Researcher: A methionine, next to a proline, sits in the helical part of this site on the Amphi-Trp domain-containing protein from a SAR202 cluster bacterium. The binder is a nanobody, and both chains are numbered sequentially.

Target: MNTSDSNEKSKVDSEFQKYSLVGSPFKDQLKELDRLIEKTKSGTNIQIETDQENLIAIAPMKAMQGKLKCSISKSETNNWLLKLKIN

Starting nanobody: QVQLQESGGGSVQAGGSLKLSCAASGRPFSRLTVGWFRQAPGQDREFVATIFRNGGTDYADSVKGRFTISRDNAKNTGYLQMNSLKPEDTAVYYCAADELEDGPPVEYELYWGQGTQVTVSS

Computed backbone of the complex, before any changes:
Amino acid sequence: MNTSDSNEKSKVDSEFQKYSLVGSPFKDQLKELDRLIEKTKSGTNIQIETDQENLIAIAPMKAMQGKLKCSISKSETNNWLLKLKIN
Amino acid sequence: QVQLQESGGGSVQAGGSLKLSCAASGRPFSRLTVGWFRQAPGQDREFVATIFRNGGTDYADSVKGRFTISRDNAKNTGYLQMNSLKPEDTAVYYCAADELEDGPPVEYELYWGQGTQVTVSS
């Protein structure tokens, strides 16, 4: 969805870069989660869609180490959504 | 709800081994994802390892090949076998756990044990 620049107030504060890991092997998803946690620590809000329950189980542990906020919900496609942001 | 108690810490010489235990109560252990963290003086807590409900594992790079996490659901206990210990492994080791929760978006909080000291001398 395209928006004009004049309508994008607080874009940096509210914008999540979206990633989908659905379909990747769990080990690959773990590596990507670690990378995205480092990206979040640099100030980027990150949303991850995953089909792996275990990725969601470990995410709060890894987010806590990085002092990140972590929220978890179900997507419309019945996968998991994980949101990461600086605390 | 969930209480965690670590044991098995102590002092060893470099190259030695220790096995830590994490006893859980309050909820069936089989419902928990269990992890180990450590904290050296003057540093933040550092992720060490996780064992999932299905038995899969993940490790920090600094401990891969030396540490093994395991669980015994019948005994409500998780374990961290630490081999080839180095002075850099000196820390208070904490057991942590979480449970998955369905429903609206929530910020997760971990359950924590009180910690057990591991000291590795050169």
């Amino acid at each position: 969805m395209n928006t004009s620049d004049s309508n994008e107030k607080s874009k940096v504060d509210s914008e999540f870069q979206k990633y989908s890991l659905v379909g990747s092997p769990f080990k690959d998803q773990l590596k990507e989660l670690d990378r995205l946690i480092e990206k979040t620590k640099s100030g980027t809000n990150i949303q991850i869609e995953t089909d792996q329950e275990n990725l969601i189980a470990i995410a709060p542990m890894k987010a806590m180490q990085g002092k990140l906020k972590c929220s978890i919900s179900k997507s419309e496609t019945n996968n998991w959504l994980l949101k990461l942001k600086i605390n | 709800q969930v209480q965690l108690q670590e044991s098995g810490g102590g002092s060893v010489q470099a190259g030695g081994s220790l096995k830590l235990s994490c006893a859980a109560s309050g909820r069936p252990f089989s419902r928990l994802t269990v992890g180990w963290f450590r904290q050296a003086p003057g540093q933040d807590r550092e992720f060490v390892a996780t064992i999932f409900r299905n038995g899969g594992t993940d490790y920090a790079d600094s401990v891969k090949g030396r540490f093994t996490i395991s669980r015994d659901n019948a005994k409500n206990t998780g374990y961290l076998q630490m081999n080839s210990l180095k002075p850099e492994d000196t820390a208070v080791y904490y057991c942590a756990a979480d449970e998955l929760e369905d429903g609206p978006p929530v910020e997760y909080e971990l359950y924590w044990g009180q910690g057990t000291q591991v000291t590795v001398s050169s």

Modeller: That methionine is the target's M61, initially touched by the nanobody's F37, T50 and L110. Every structure and outcome here is a model's prediction, and none is a laboratory measurement.

Researcher: The first round makes D58Y in CDR2 and P105T in CDR3. How does it fare?

Modeller: The calculation favors it, so it becomes the working design. Y58 keeps aspartate's contacts with target L30 and I58, and trades a salt bridge to target K62 for packing and a hydrogen bond. T105 adds a hydrogen bond to target S73, which proline cannot donate. Either could contribute.

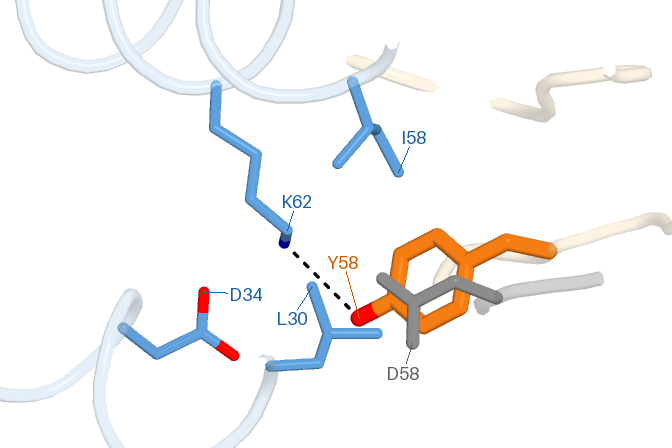
D58Y near target L30, I58 and K62, with the old side chain gray, the new one orange and target residues blue. Only one of the repeated predictions is pictured each time, with dashes for its possible hydrogen bonds; the text follows the consensus of the predictions, so the two can differ.

Researcher: What about T105R and Y108W, both in CDR3?

Modeller: They are disfavored. R105 gives up the hydrogen bond to target S73 for a backbone one with I72. The bulkier W108 touches more of that strand but loses tyrosine's backbone bond to target C70, and binder L110 leaves target P60.

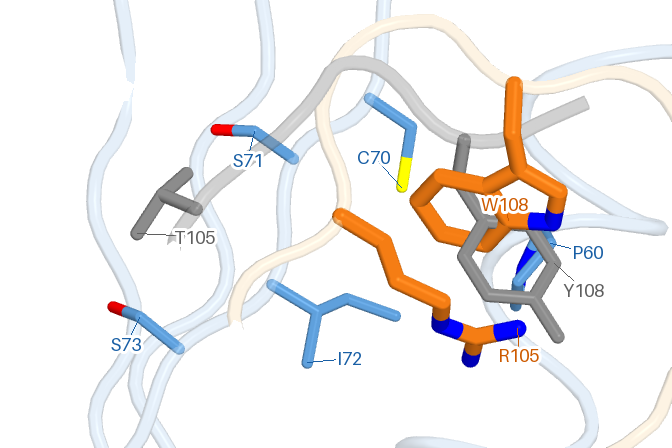
Y108W and T105R beside target P60, C70, I72 and S73.

Researcher: And T50L in CDR2 with L110F in CDR3?

Modeller: That pair is strongly disfavored, and the nanobody has no reliable placement. T50 lay against target I58 and M61, and L110 against target P60, M61 and M64. Both grow, so crowding is plausible, though unconfirmed.

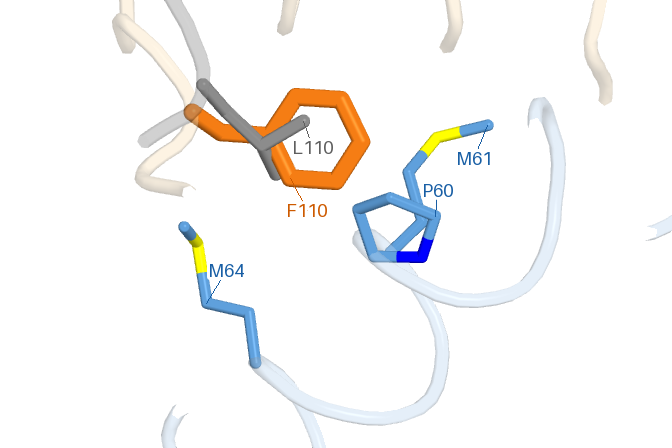
L110F with target P60, M61 and M64.

Researcher: Suppose F52I in CDR2 comes with D98R and Y108F in CDR3?

Modeller: The calculation heavily disfavors them, leaving the pose uncertain. F52's ring covered target F26, N54, A57 and I58, Y108 met target P60 and I72, and D98 only grazed the target around M61. No single substitution can be blamed.

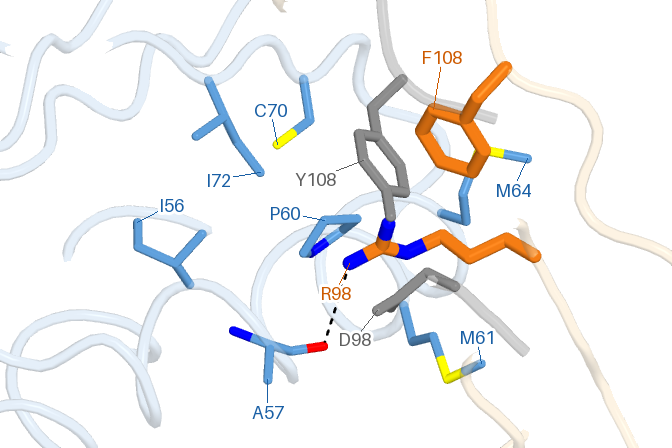
Y108F and D98R around target A57, P60, M61 and I72.

Researcher: How do L100I and E107Q in CDR3 compare?

Modeller: They come out about level, so the working design stays. Leucine touched target E53, I56 and W80, while isoleucine touches I56 and A57. Q107 loses a salt bridge to target K69, and T105 its hydrogen bond, suggesting neither is essential.

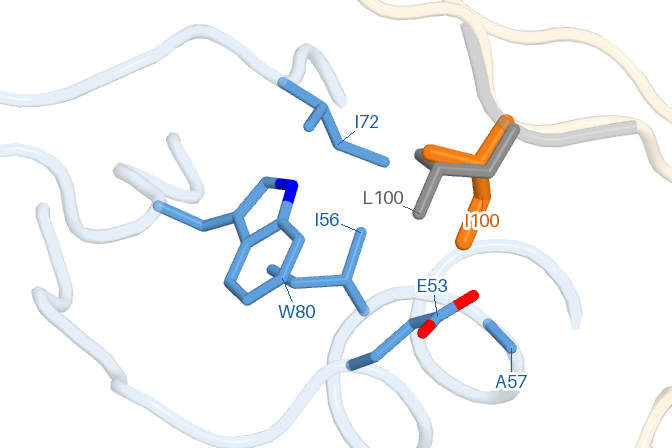
L100I among target E53, I56, A57 and W80.

Researcher: What happens with Y58M and T105F?

Modeller: The calculation disfavors this round. M58 still rests on target L30 and I58 but lets go of K62, and F105 merely brushes target S73. Each removes a hydroxyl and a hydrogen bond, which may together account for the setback.

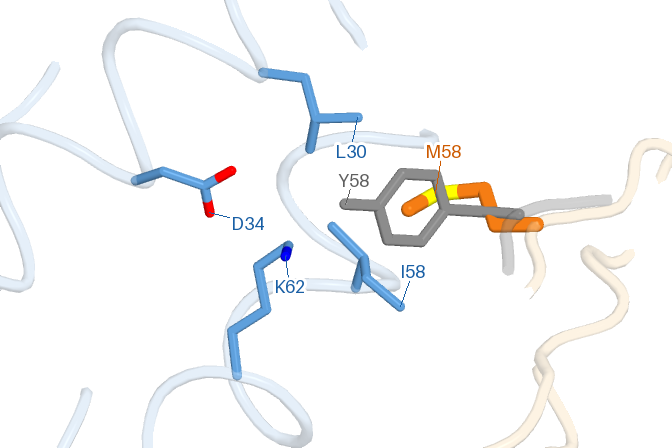
Y58M beside target L30, I58 and K62.

Researcher: And three aromatics in CDR3: E101Y, D102F and L110Y?

Modeller: They are sharply disfavored, with no dependable pose to inspect. E101 had no lasting contact and D102 only skimmed target K74. L110 was the one well packed, so a ring there may fit poorly, but it is not tested alone.

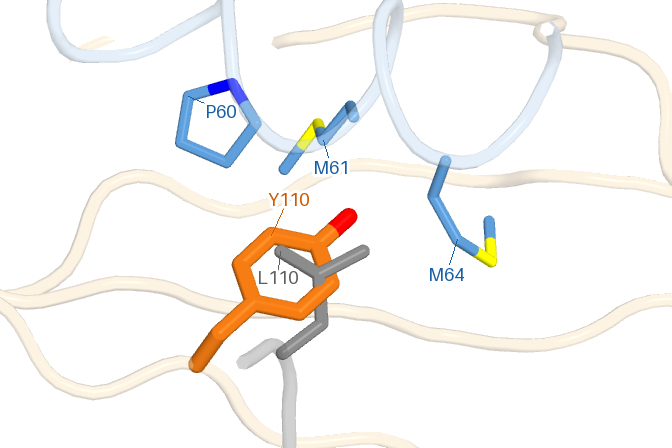
L110Y with target P60, M61 and M64.

Researcher: What of V34I in CDR1, with L100Y and T105V?

Modeller: This combination is disfavored. Position 34 hardly reaches target M61 either way. Y100 gains a hydrogen bond to target E53 but leaves W80. V105, threonine's shape without the hydroxyl, loses its hold on target S73, and binder E107's salt bridge goes too.

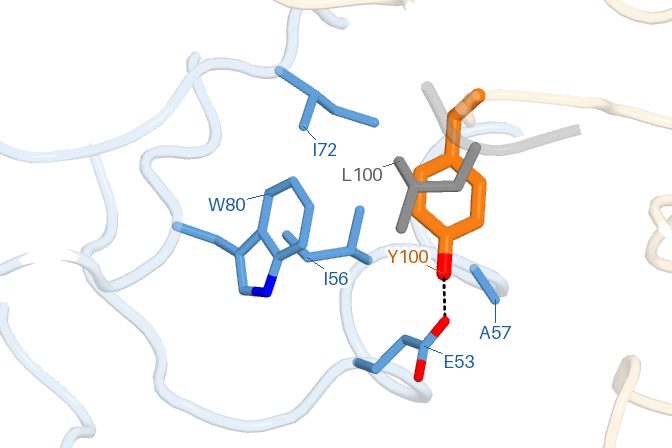
L100Y near target E53, I56, A57 and W80.

Researcher: Then T33V and G35I in CDR1, plus F52S?

Modeller: The calculation strongly disfavors these, and the pose shifts. V33 and I35 both lean on target A57. Little S52 touches only target E53, abandoning everything phenylalanine covered. Losing that ring is a likely cost, though the added CDR1 bulk could also displace the nanobody.

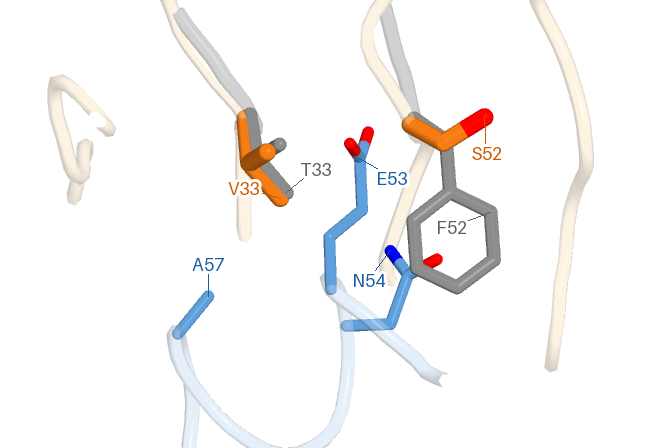
F52S and T33V near target E53, N54 and A57, with the old binder overlaid on the new pose.

Researcher: How about L32F in CDR1 and D102V?

Modeller: This pair is favored and joins the working design. Position 32 has no stable target contact before or after. V102 packs against target W80, a suitable partner for a nonpolar side chain, where aspartate scarcely reached K74. Binder T33, A96 and D98 now meet target M61, while T50 leaves it and the framework loses polar links to target K67 and Q65.

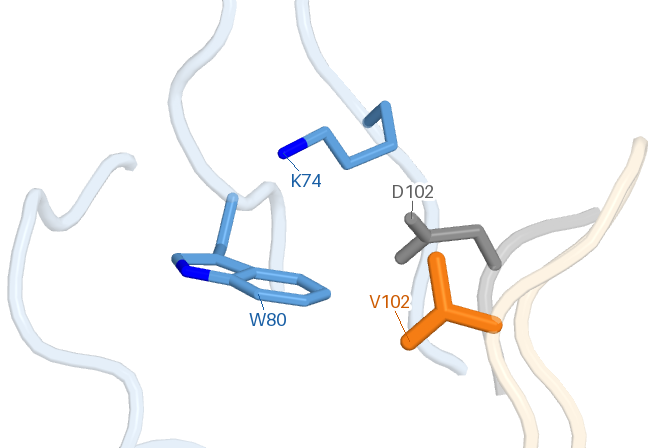
D102V beside target K74 and W80.

Researcher: What do D98I, L100I and E101R do in CDR3?

Modeller: The calculation favors them, and all three carry forward. Aspartate touched only target M61, whereas I98 spans A57, P60 and M61. Replacing a charge on that nonpolar surface is the likeliest benefit, since position 100 keeps the same partners and position 101 still has none.

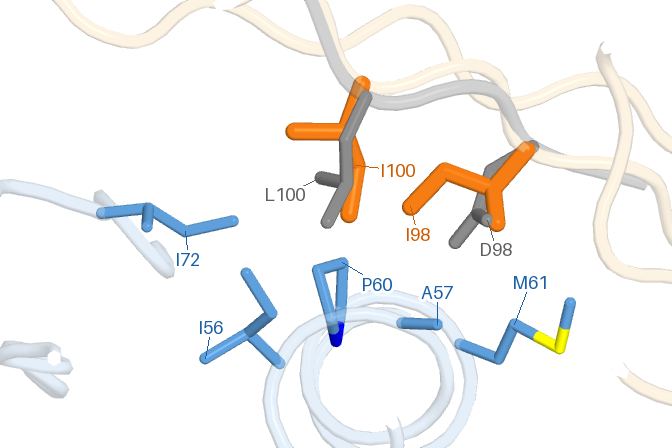
D98I and L100I against target I56, A57, P60 and M61.

Researcher: And F52L and R53Y in CDR2, with I100M?

Modeller: That set is heavily disfavored. L52 reaches target I58 but loses F26, an aromatic partner for the old ring. Y53 replaces a salt bridge to target E53 with a hydrogen bond and packing. M100 keeps isoleucine's contacts, so suspicion falls on CDR2.

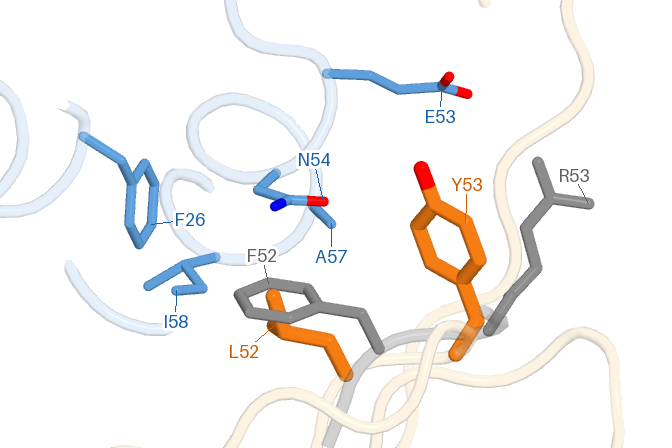
F52L and R53Y near target F26, E53, N54 and I58.

Researcher: What about V106F and Y108F in CDR3?

Modeller: They are strongly disfavored, despite touching more residues. F106 adds target K74 to valine's I72, S73 and W80. F108 adds target M64 but loses the hydrogen bond to C70's backbone. Binder V102, L110 and W112 each lose a contact, perhaps because the loop is pushed aside.

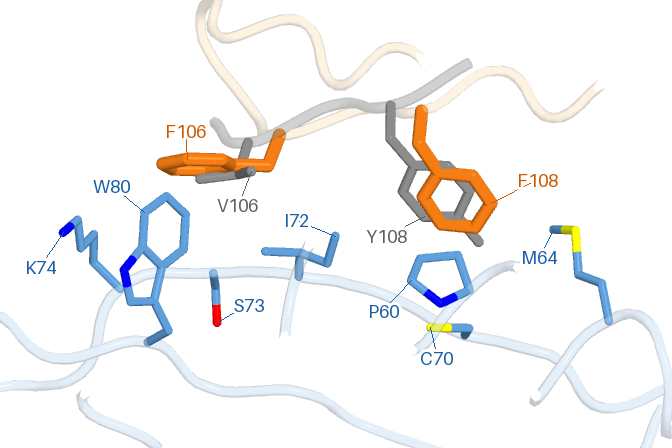
V106F and Y108F along target P60, C70, I72 and W80.

Researcher: Suppose T50L, Y58Q and I98Y come together?

Modeller: The calculation disfavors them by a wide margin. L50 touches target I58 just as threonine did. Q58 barely reaches target F26 and L30, where tyrosine packed, and Y98 loses target P60. Both nonpolar patches appear less well covered.

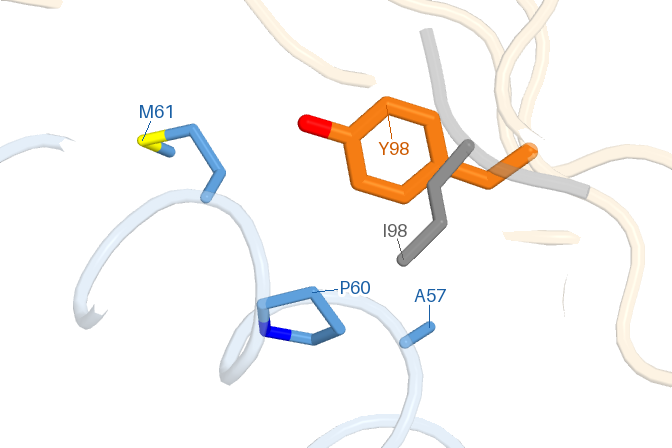
I98Y beside target A57, P60 and M61.

Researcher: And T33S, G56D in CDR2 and E109S in CDR3?

Modeller: These are favored and enter the working design. D56 makes a hydrogen bond to target N54 where glycine had no regular contact, a plausible gain. The smaller S33 eases off target A57, and position 109 stays clear of the target. Their separate effects are unknown.

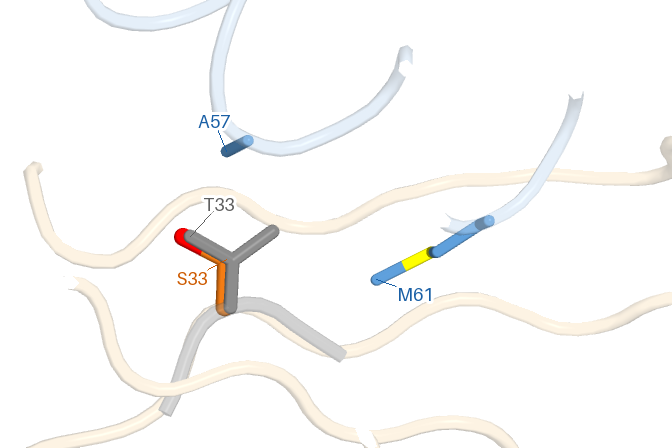
T33S near target A57 and M61.

Researcher: How do Y58F and I98E fare?

Modeller: The calculation firmly rejects them: they are strongly disfavored. F58 retains target F26 and L30 but loses K27. E98 loses target M61 and puts a charge against nonpolar A57 and P60, probably the larger cost.

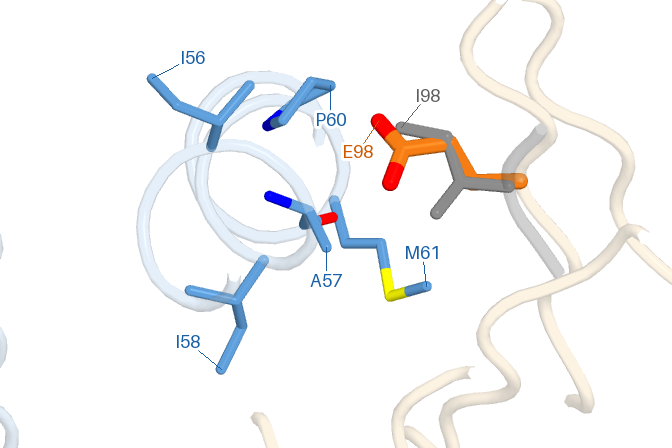
I98E against target A57, P60 and M61.

Researcher: What about Y58P, V106Y and L110D?

Modeller: They are heavily disfavored. P58 keeps only target L30. Y106 hydrogen-bonds to target W80 but leaves I72 and S73. Charged D110 scarcely touches target M64, where leucine covered P60, M61 and M64. New polar contacts from binder R53 and N54 apparently cannot offset the lost packing.

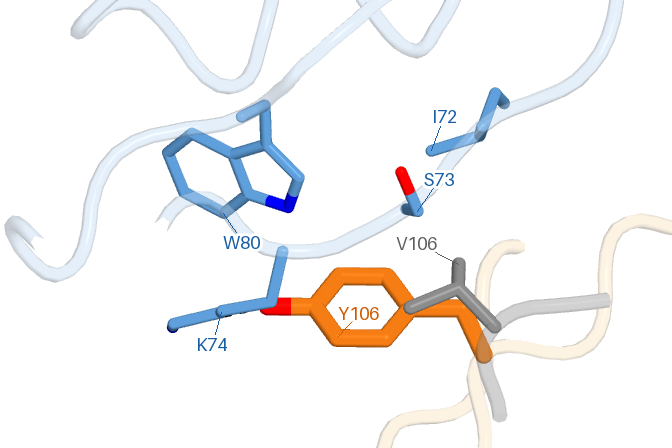
V106Y among target I72, S73, K74 and W80.

Researcher: Which design stands best overall?

Modeller: The working design carrying L32F, T33S, G56D, D58Y, D98I, L100I, E101R, D102V, P105T and E109S. The calculation favors it greatly over the start, with a confidently predicted interface.

Final nanobody: QVQLQESGGGSVQAGGSLKLSCAASGRPFSRFSVGWFRQAPGQDREFVATIFRNGDTYYADSVKGRFTISRDNAKNTGYLQMNSLKPEDTAVYYCAAIEIRVGPTVEYSLYWGQGTQVTVSS

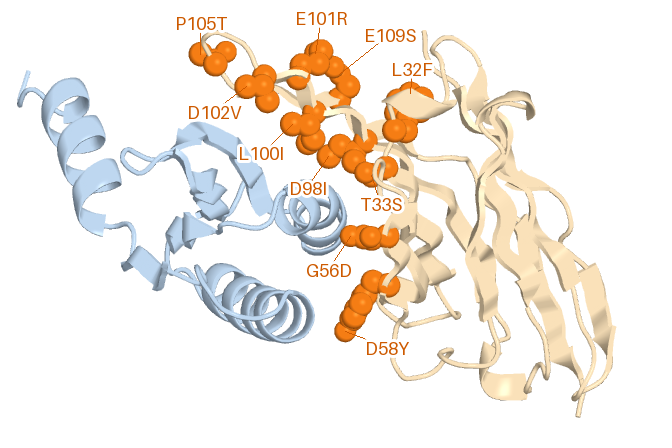
The final complex, target pale blue and binder pale orange, with side chains that differ from the start as orange spheres.

Researcher: So what does this target want from a binder?

Modeller: The predictions favor nonpolar cover around target P60, M61 and M64, supplied by binder I98 and L110 with A96 and framework F37 and W112. They favor aromatic rings at binder 52 and 58 facing target F26, and compact valines at 102 and 106 against target W80. Binder Y108 packs on target P60 and I72 while hydrogen-bonding to C70's backbone, and D56 offers a polar partner to target N54.

They disfavor designs with charges at binder 98 or 110, rings at 98, 106 or 110, smaller residues at 52, or replacements for the tyrosines at 58 and 108. These substitutions all come in groups, so each preference is an inference.